User: How can a nanobody cover a largely helical site where charged side chains lie among greasy ones, without burying a charge unpaired? The target is a putative DNA binding protein.

Target sequence: MKYSRQEVARRIREARIARRMSQKALGDLVDMNSTAICRTETGQRTVTLEQAAAIAEVLGIDFGQLLGHSTDEILTPAGELRIMADRLLVIADVLDAATRTDTEESQP

Starting nanobody: QVQLVESGGGLVRTGGSLRLSCAASGSISKINMVKWYRQAPGLQREWIATILSNGKTGYASSVEGRFTGSRENEETVYLYLNNLEPEDTAVYYCEVSLGGFKNRYWGQGTQVTVSS

The two are predicted to dock like this:
Amino acid sequence: MKYSRQEVARRIREARIARRMSQKALGDLVDMNSTAICRTETGQRTVTLEQAAAIAEVLGIDFGQLLGHSTDEILTPAGELRIMADRLLVIADVLDAATRTDTEESQP
Amino acid sequence: QVQLVESGGGLVRTGGSLRLSCAASGSISKINMVKWYRQAPGLQREWIATILSNGKTGYASSVEGRFTGSRENEETVYLYLNNLEPEDTAVYYCEVSLGGFKNRYWGQGTQVTVSS
């Protein structure tokens, strides 16, 4: 299973809704404002590994499962390596977002 | 074996206050997270509050400003219910996480009844 920001965003939103927790309440618990939670849940904002772990803990979902790994996969050496690889992809996604500019450069 | 007991419910008039407690007994472990829920007759269970070991709290909008969670010690968490209204009538439950991968426990609930 490969890391996907959009799939993580979907899993967070679904888990929060299943628990009937508002975006504000989740944000208060993980030190993110409700706008940041909203953008996280639509895939418009990256999350750090620390943020993702805190969200998983509050929502009561396994961190590996949040990243898209099955229970059986998590318990194998190869699965552990795939989870580590996905952690690196989360970090890369954050770094790419940090260097991205929203400057308009299009020309007719 | 961990036993979880909610207590502090009762009958109170509108505008009154109660203090609910959620206490773990048995093998000693640090409470990592407490989640409070309530269930009124005929309705689904509703999340109302979360208290983390670091002191952070989160509340449902229906109770924000009126309910306050606090940690008494490593084994006990309180939920203060203030300015109670009849719609707060429900059985209140706590779910505790003791840390680790999946150490979660539920109690049997404590009845809160708010009269007009």

Reply: Each part of that surface needs a partner of suitable shape and chemistry. All structures and outcomes here are computed predictions, with no experiment behind them. Numbering runs sequentially along each chain, without an antibody scheme. Each candidate alters the incumbent, the best nanobody so far, and is compared with it.

User: What does K56R do? In CDR2, Lys56 rests against the target's Asp31 and forms a salt bridge with it.

Reply: The modelled interface improves, making this the incumbent. Arg56 keeps the bridge and also packs against target Leu29. Its broad, flat guanidinium group probably covers more surface while preserving the charge.

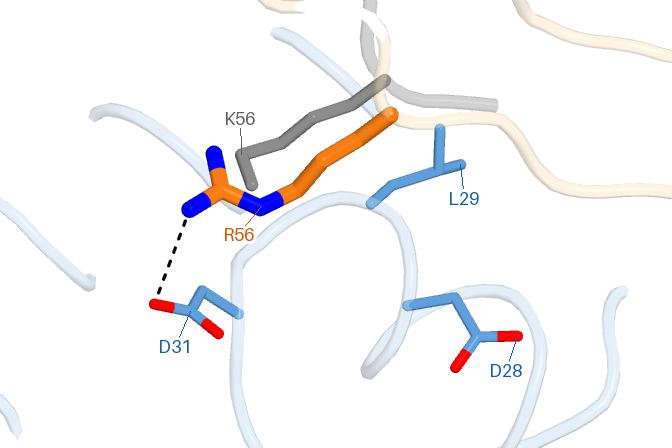
K56R near target Asp28, Leu29 and Asp31, with the old side chain gray, the new one orange and the target blue. Each close-up shows one of several predicted models, with close polar atoms joined by dashes; the text counts only contacts that most of the models share.

User: And L52Y? Leu52, also in CDR2, leans on target Leu29.

Reply: It ranks worse. Tyr52 hydrogen bonds to target Glu57 but leaves Leu29, and an exposed polar bond may not repay the lost hydrophobic contact.

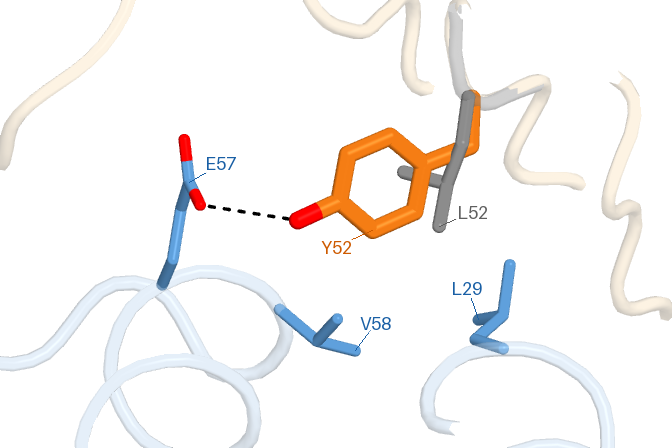
L52Y with target Leu29, Glu57 and Val58.

User: What about F101Y in CDR3, where Phe101 lies against target Gly60, Ile61 and Asp62?

Reply: The ranking is about level, so Phe101 stays. Tyrosine retains only the Gly60 contact, and the hydroxyl brings no evident benefit.

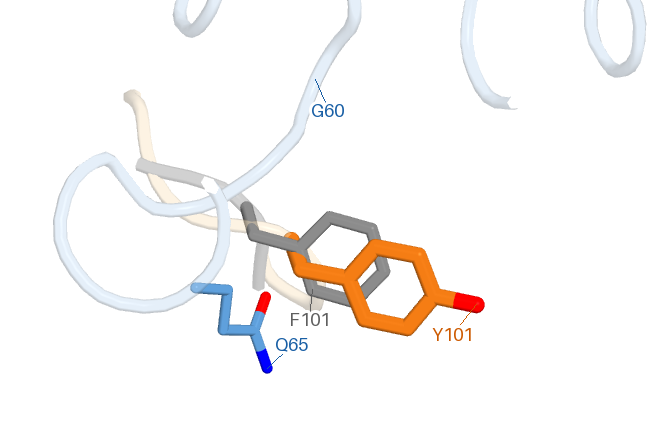
F101Y near target Gly60 and Gln65, with the old binder laid onto the new pose.

User: How does G100R fare? This CDR3 glycine only grazes target Glu57.

Reply: The calculation favors it, and it becomes the incumbent. Arg100 forms salt bridges with target Glu50 and Glu57 and lies along Ala53 and Ala54, while the binder's Phe101 gains target Phe63. Arginine seems to suit a helix face with small residues between two acids.

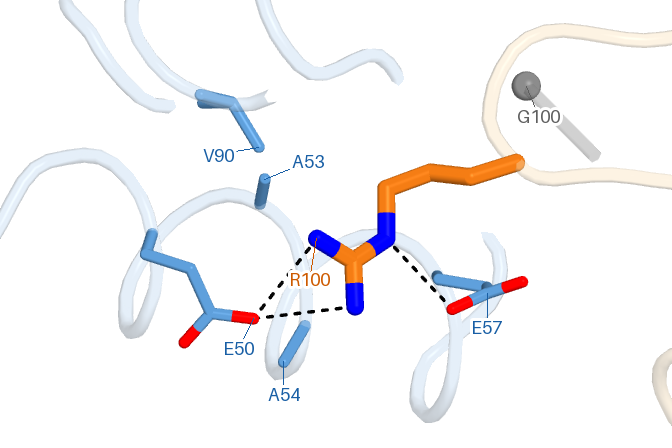
G100R among target Glu50, Ala53, Ala54 and Glu57, with the old binder laid onto the new pose.

User: What if R100F puts a ring in place of that bridging arginine?

Reply: The modelled interface deteriorates sharply. Phe100 reaches target Ile91 and the binder's Met33 gains Val58, but both bridges vanish and Phe101 loses target Phe63 and Arg87. Arg100 may help position its neighbor.

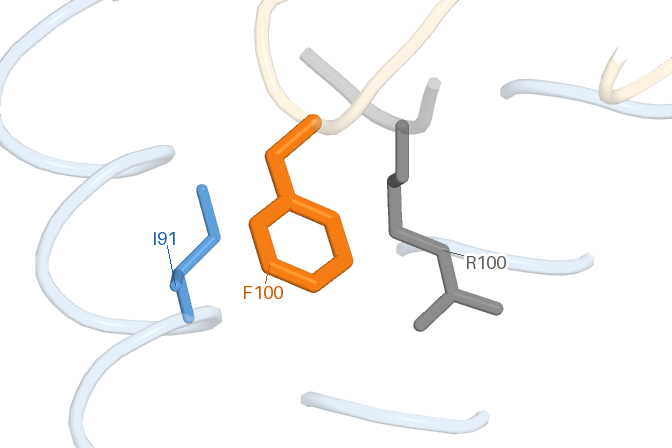
R100F beside target Ile91, with the old binder laid onto the new pose.

User: And R56Y? In the incumbent, Arg56 contacts target Leu29, pairs with Asp31 and hydrogen bonds to the Asp28 backbone.

Reply: It ranks far worse, and the nanobody has no reliable placement. A neutral ring presumably cannot replace the charge pairing.

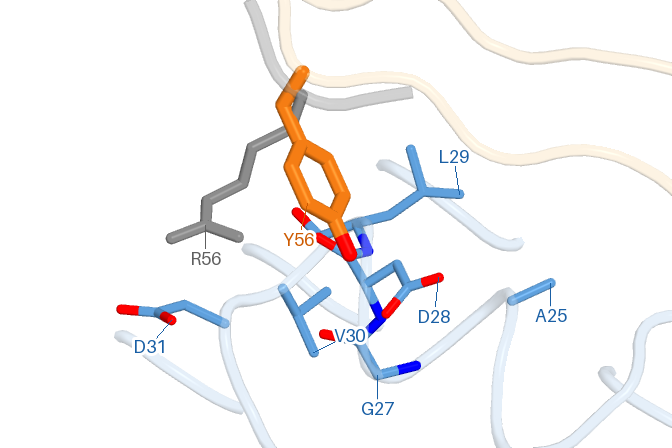
R56Y laid onto the earlier pose, near target Asp28, Leu29 and Asp31.

User: Can R56Q, with a flexible polar side chain, take over those same contacts?

Reply: It is computed to be strongly unfavorable. Gln56 merely brushes target Asp28 and Leu29. Glutamine can donate hydrogen bonds, so the missing charge or reach is the likely problem.

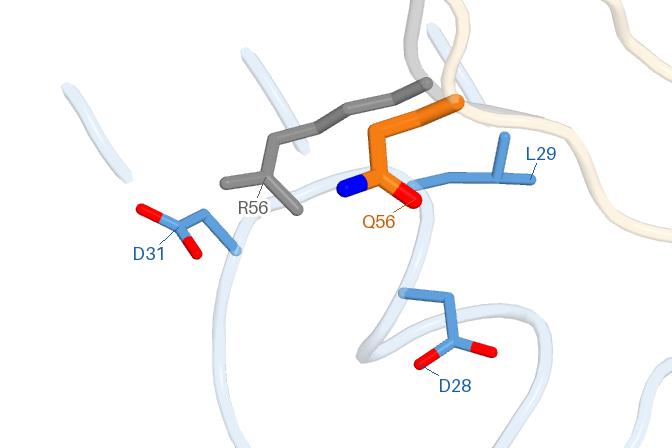
R56Q with target Asp28, Leu29 and Asp31.

User: What about G58I? Gly58 in CDR2 just skims target Ala25 and Leu29.

Reply: The calculation heavily disfavors it and finds no dependable pose. The target helix may pass too close to admit a branched side chain.

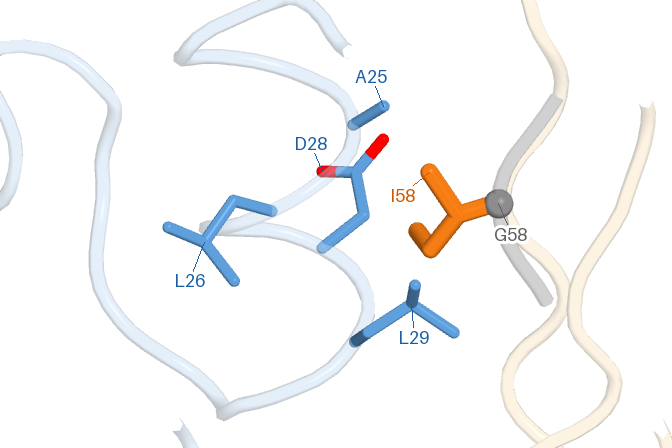
G58I laid onto the earlier pose, near target Ala25, Leu26, Asp28 and Leu29.

User: What happens with M33Y, R56L and R100W together? Met33 in CDR1 touches target Glu57, and the arginines pair with Asp31, Glu50 and Glu57.

Reply: This candidate ranks much worse, with its placement uncertain. Losing both arginines is a plausible cause, given the single changes, but Tyr33 cannot be judged separately.

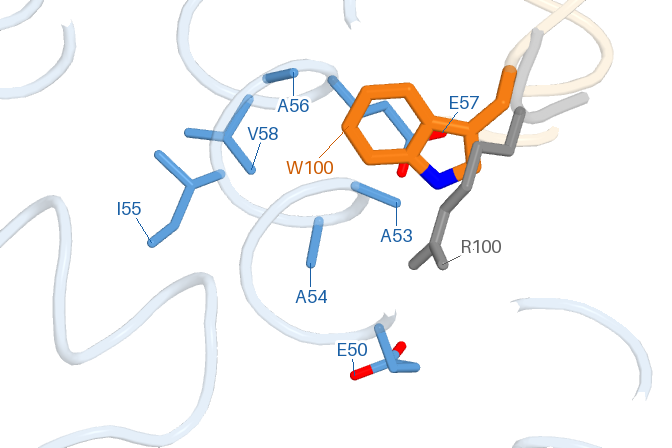
R100W laid onto the earlier pose, near target Glu50, Ala53, Ala54 and Glu57.

User: And R100Q alone, at the position spanning target Glu50 and Glu57?

Reply: The modelled interface deteriorates. Gln100 only grazes target Glu57, Val90 and Val94, and the binder's Phe101 loses Phe63. As with phenylalanine, a neutral side chain apparently cannot hold the two acids.

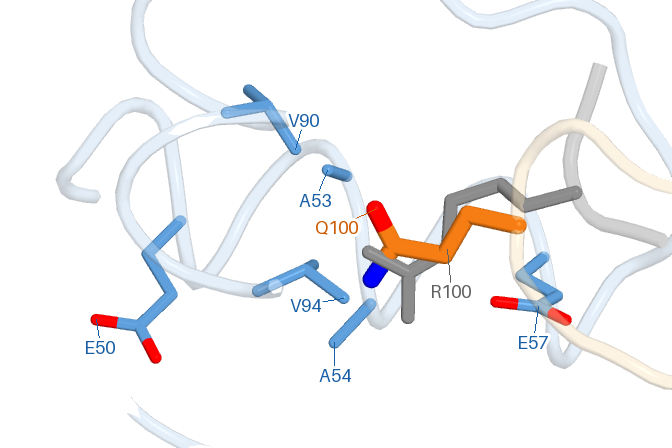
R100Q with target Glu50, Glu57, Val90 and Val94.

User: How about I28G, L52I and N103E? Leu52 sits on target Leu29, while Ile28 in CDR1 and Asn103 in CDR3 have no lasting contact.

Reply: The combination ranks better, and all three carry forward. Ile52 still meets Leu29, the binder's Met33 gains target Val58, and Gly28 and Glu103 make no stable contact. The contacts do not reveal which change helps.

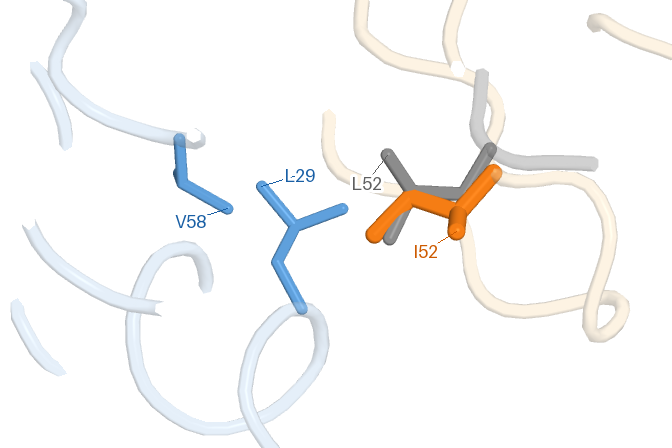
L52I beside target Leu29 and Val58.

User: What about I52W, G58E and F101Y? Ile52 rests on target Leu29, Gly58 skims it, and Phe101 now nestles among target Ala53, Phe63, Arg87, Val90 and Ile91.

Reply: The set is computed to be very unfavorable, with no trustworthy pose. Crowding near Leu29 could be responsible, as could a hydroxyl in the ring's new surroundings, but the effects are inseparable.

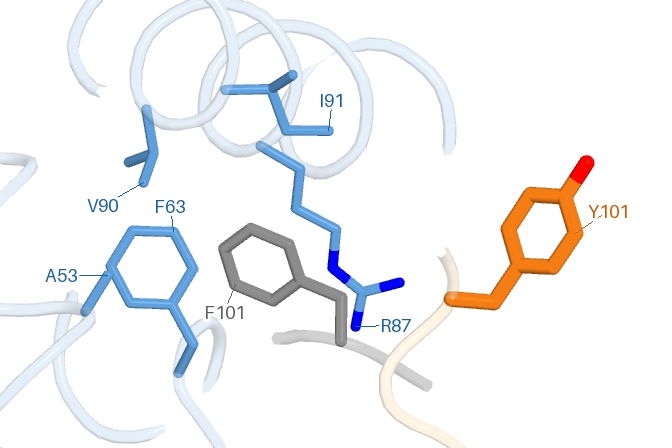
F101Y laid onto the earlier pose, among target Ala53, Phe63, Arg87, Val90 and Ile91.

User: And Y59P? Tyr59 in CDR2 makes only glancing contact with target Ala25.

Reply: The calculation disfavors it. Pro59 still grazes Ala25 and framework Trp47 gains target Arg19, but Arg56 stops packing against Leu29 and Asp31. Proline may distort the backbone that presents the arginine.

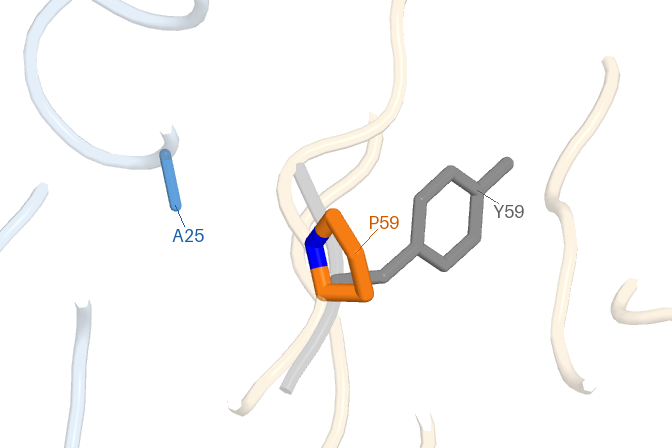
Y59P beside target Ala25.

User: What do I52S, Y59D and R104Y do together? Ile52 covers target Leu29, Tyr59 brushes Ala25, and Arg104 in CDR3 brushes Gly60.

Reply: The modelled interface deteriorates severely, leaving no credible pose. Serine may uncover Leu29, and aspartate adds negative charge near target Asp28, but no single change can be blamed.

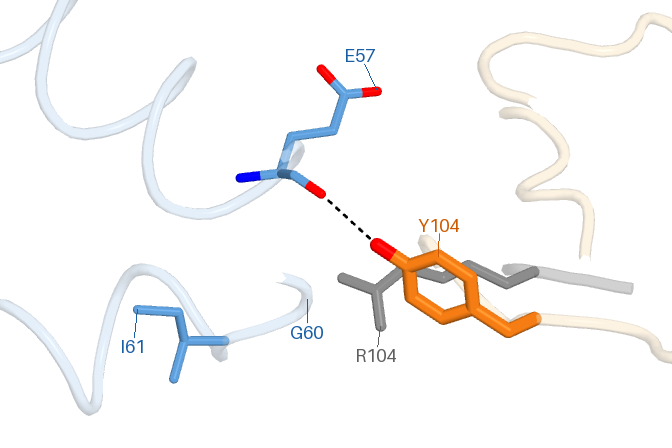
R104Y near target Glu57, Gly60 and Ile61.

User: How does R56D fare at the position paired with target Asp31?

Reply: It ranks far worse, without a settled pose. A short acid would probably repel Asp31 and nearby Asp28, consistent with this position preferring positive charge.

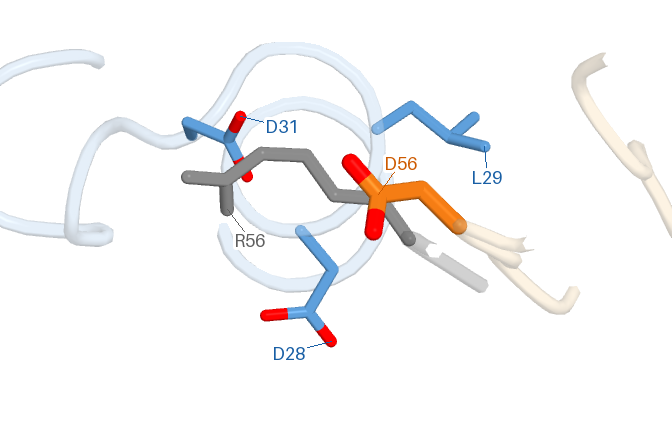
R56D with target Asp28, Leu29 and Asp31.

User: And F101S, replacing the ring held by target Ala53, Phe63, Arg87, Val90 and Ile91?

Reply: The calculation strongly disfavors it. Ser101 has no steady partner, Arg100 loses target Glu50 and Ala53, and the binder's Lys35 loses its hydrogen bond to the Val58 backbone. A new bridge from binder Lys102 to target Glu57 does not compensate. The ring likely anchors CDR3.

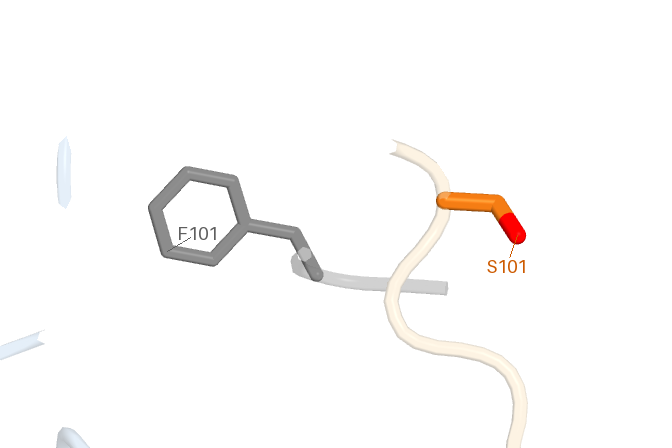
F101S with the old binder laid onto the new pose and no target residue near enough to draw.

User: What about T57L? Thr57 in CDR2 lightly touches target Asp28 and Leu29.

Reply: The modelled interface is essentially unchanged, so Thr57 stays. Leucine makes the same faint contacts, suggesting a peripheral position.

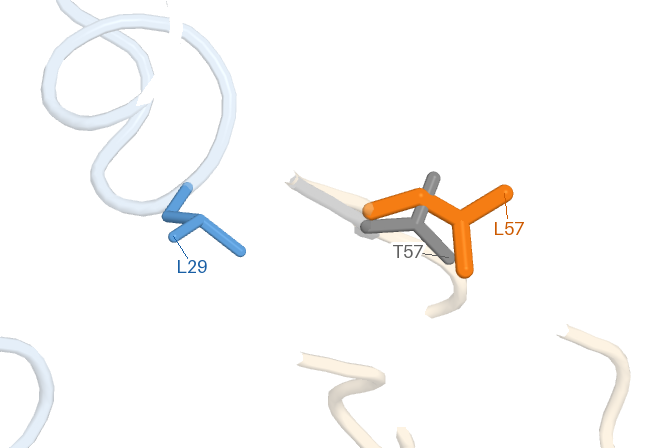
T57L beside target Leu29.

User: And N32K? Asn32 in CDR1 hydrogen bonds to target Glu57.

Reply: It ranks about the same, and the incumbent stands. Lys32 finds no lasting contact, so the hydrogen bond appears dispensable, and placing a positive charge near an acid does not ensure a bridge.

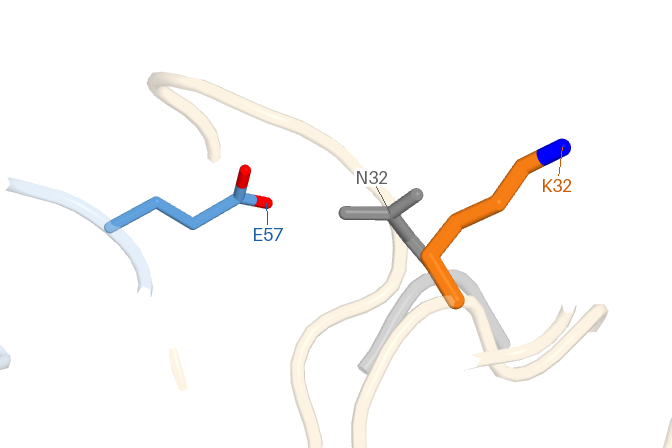
N32K near target Glu57.

User: Which design comes out best overall?

Reply: The one carrying I28G, L52I, K56R, G100R and N103E. It ranks far better than the start, with a moderately confident predicted interface.

Final nanobody: QVQLVESGGGLVRTGGSLRLSCAASGSGSKINMVKWYRQAPGLQREWIATIISNGRTGYASSVEGRFTGSRENEETVYLYLNNLEPEDTAVYYCEVSLGRFKERYWGQGTQVTVSS

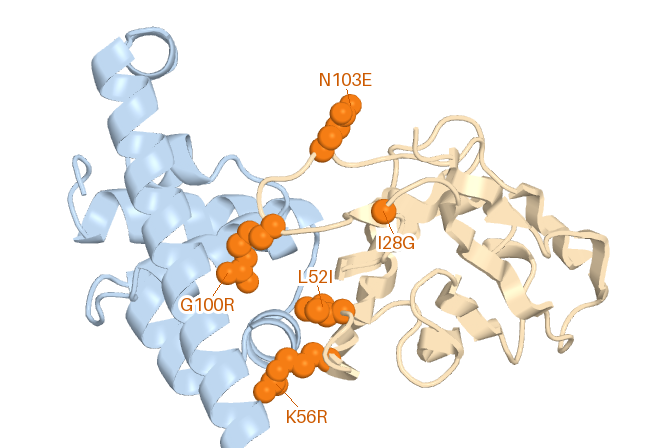
The final complex, with the target pale blue, the binder pale orange and side chains differing from the start as orange spheres.

User: So what does this target want from a binder?

Reply: The predictions favor two arginines and an aromatic anchor. Arg56 pairs with target Asp31 while covering Leu29, Arg100 spans target Glu50 and Glu57, and Phe101 fills the mostly hydrophobic patch around target Phe63, Val90 and Ile91. They also favor an aliphatic residue at binder position 52 against Leu29, and glycine at 58. In the model, the binder's Met33 and Lys35 add support at target Glu57 and Val58, Trp47 at Met21, and Thr50 at Leu29, though none is tested alone.

Binder positions 32 and 57 tolerate the changes tried. The calculations argue against neutral replacements for either arginine, an acid at 56, tyrosine at 52, bulk at 58, proline at 59 and a small polar residue at 101.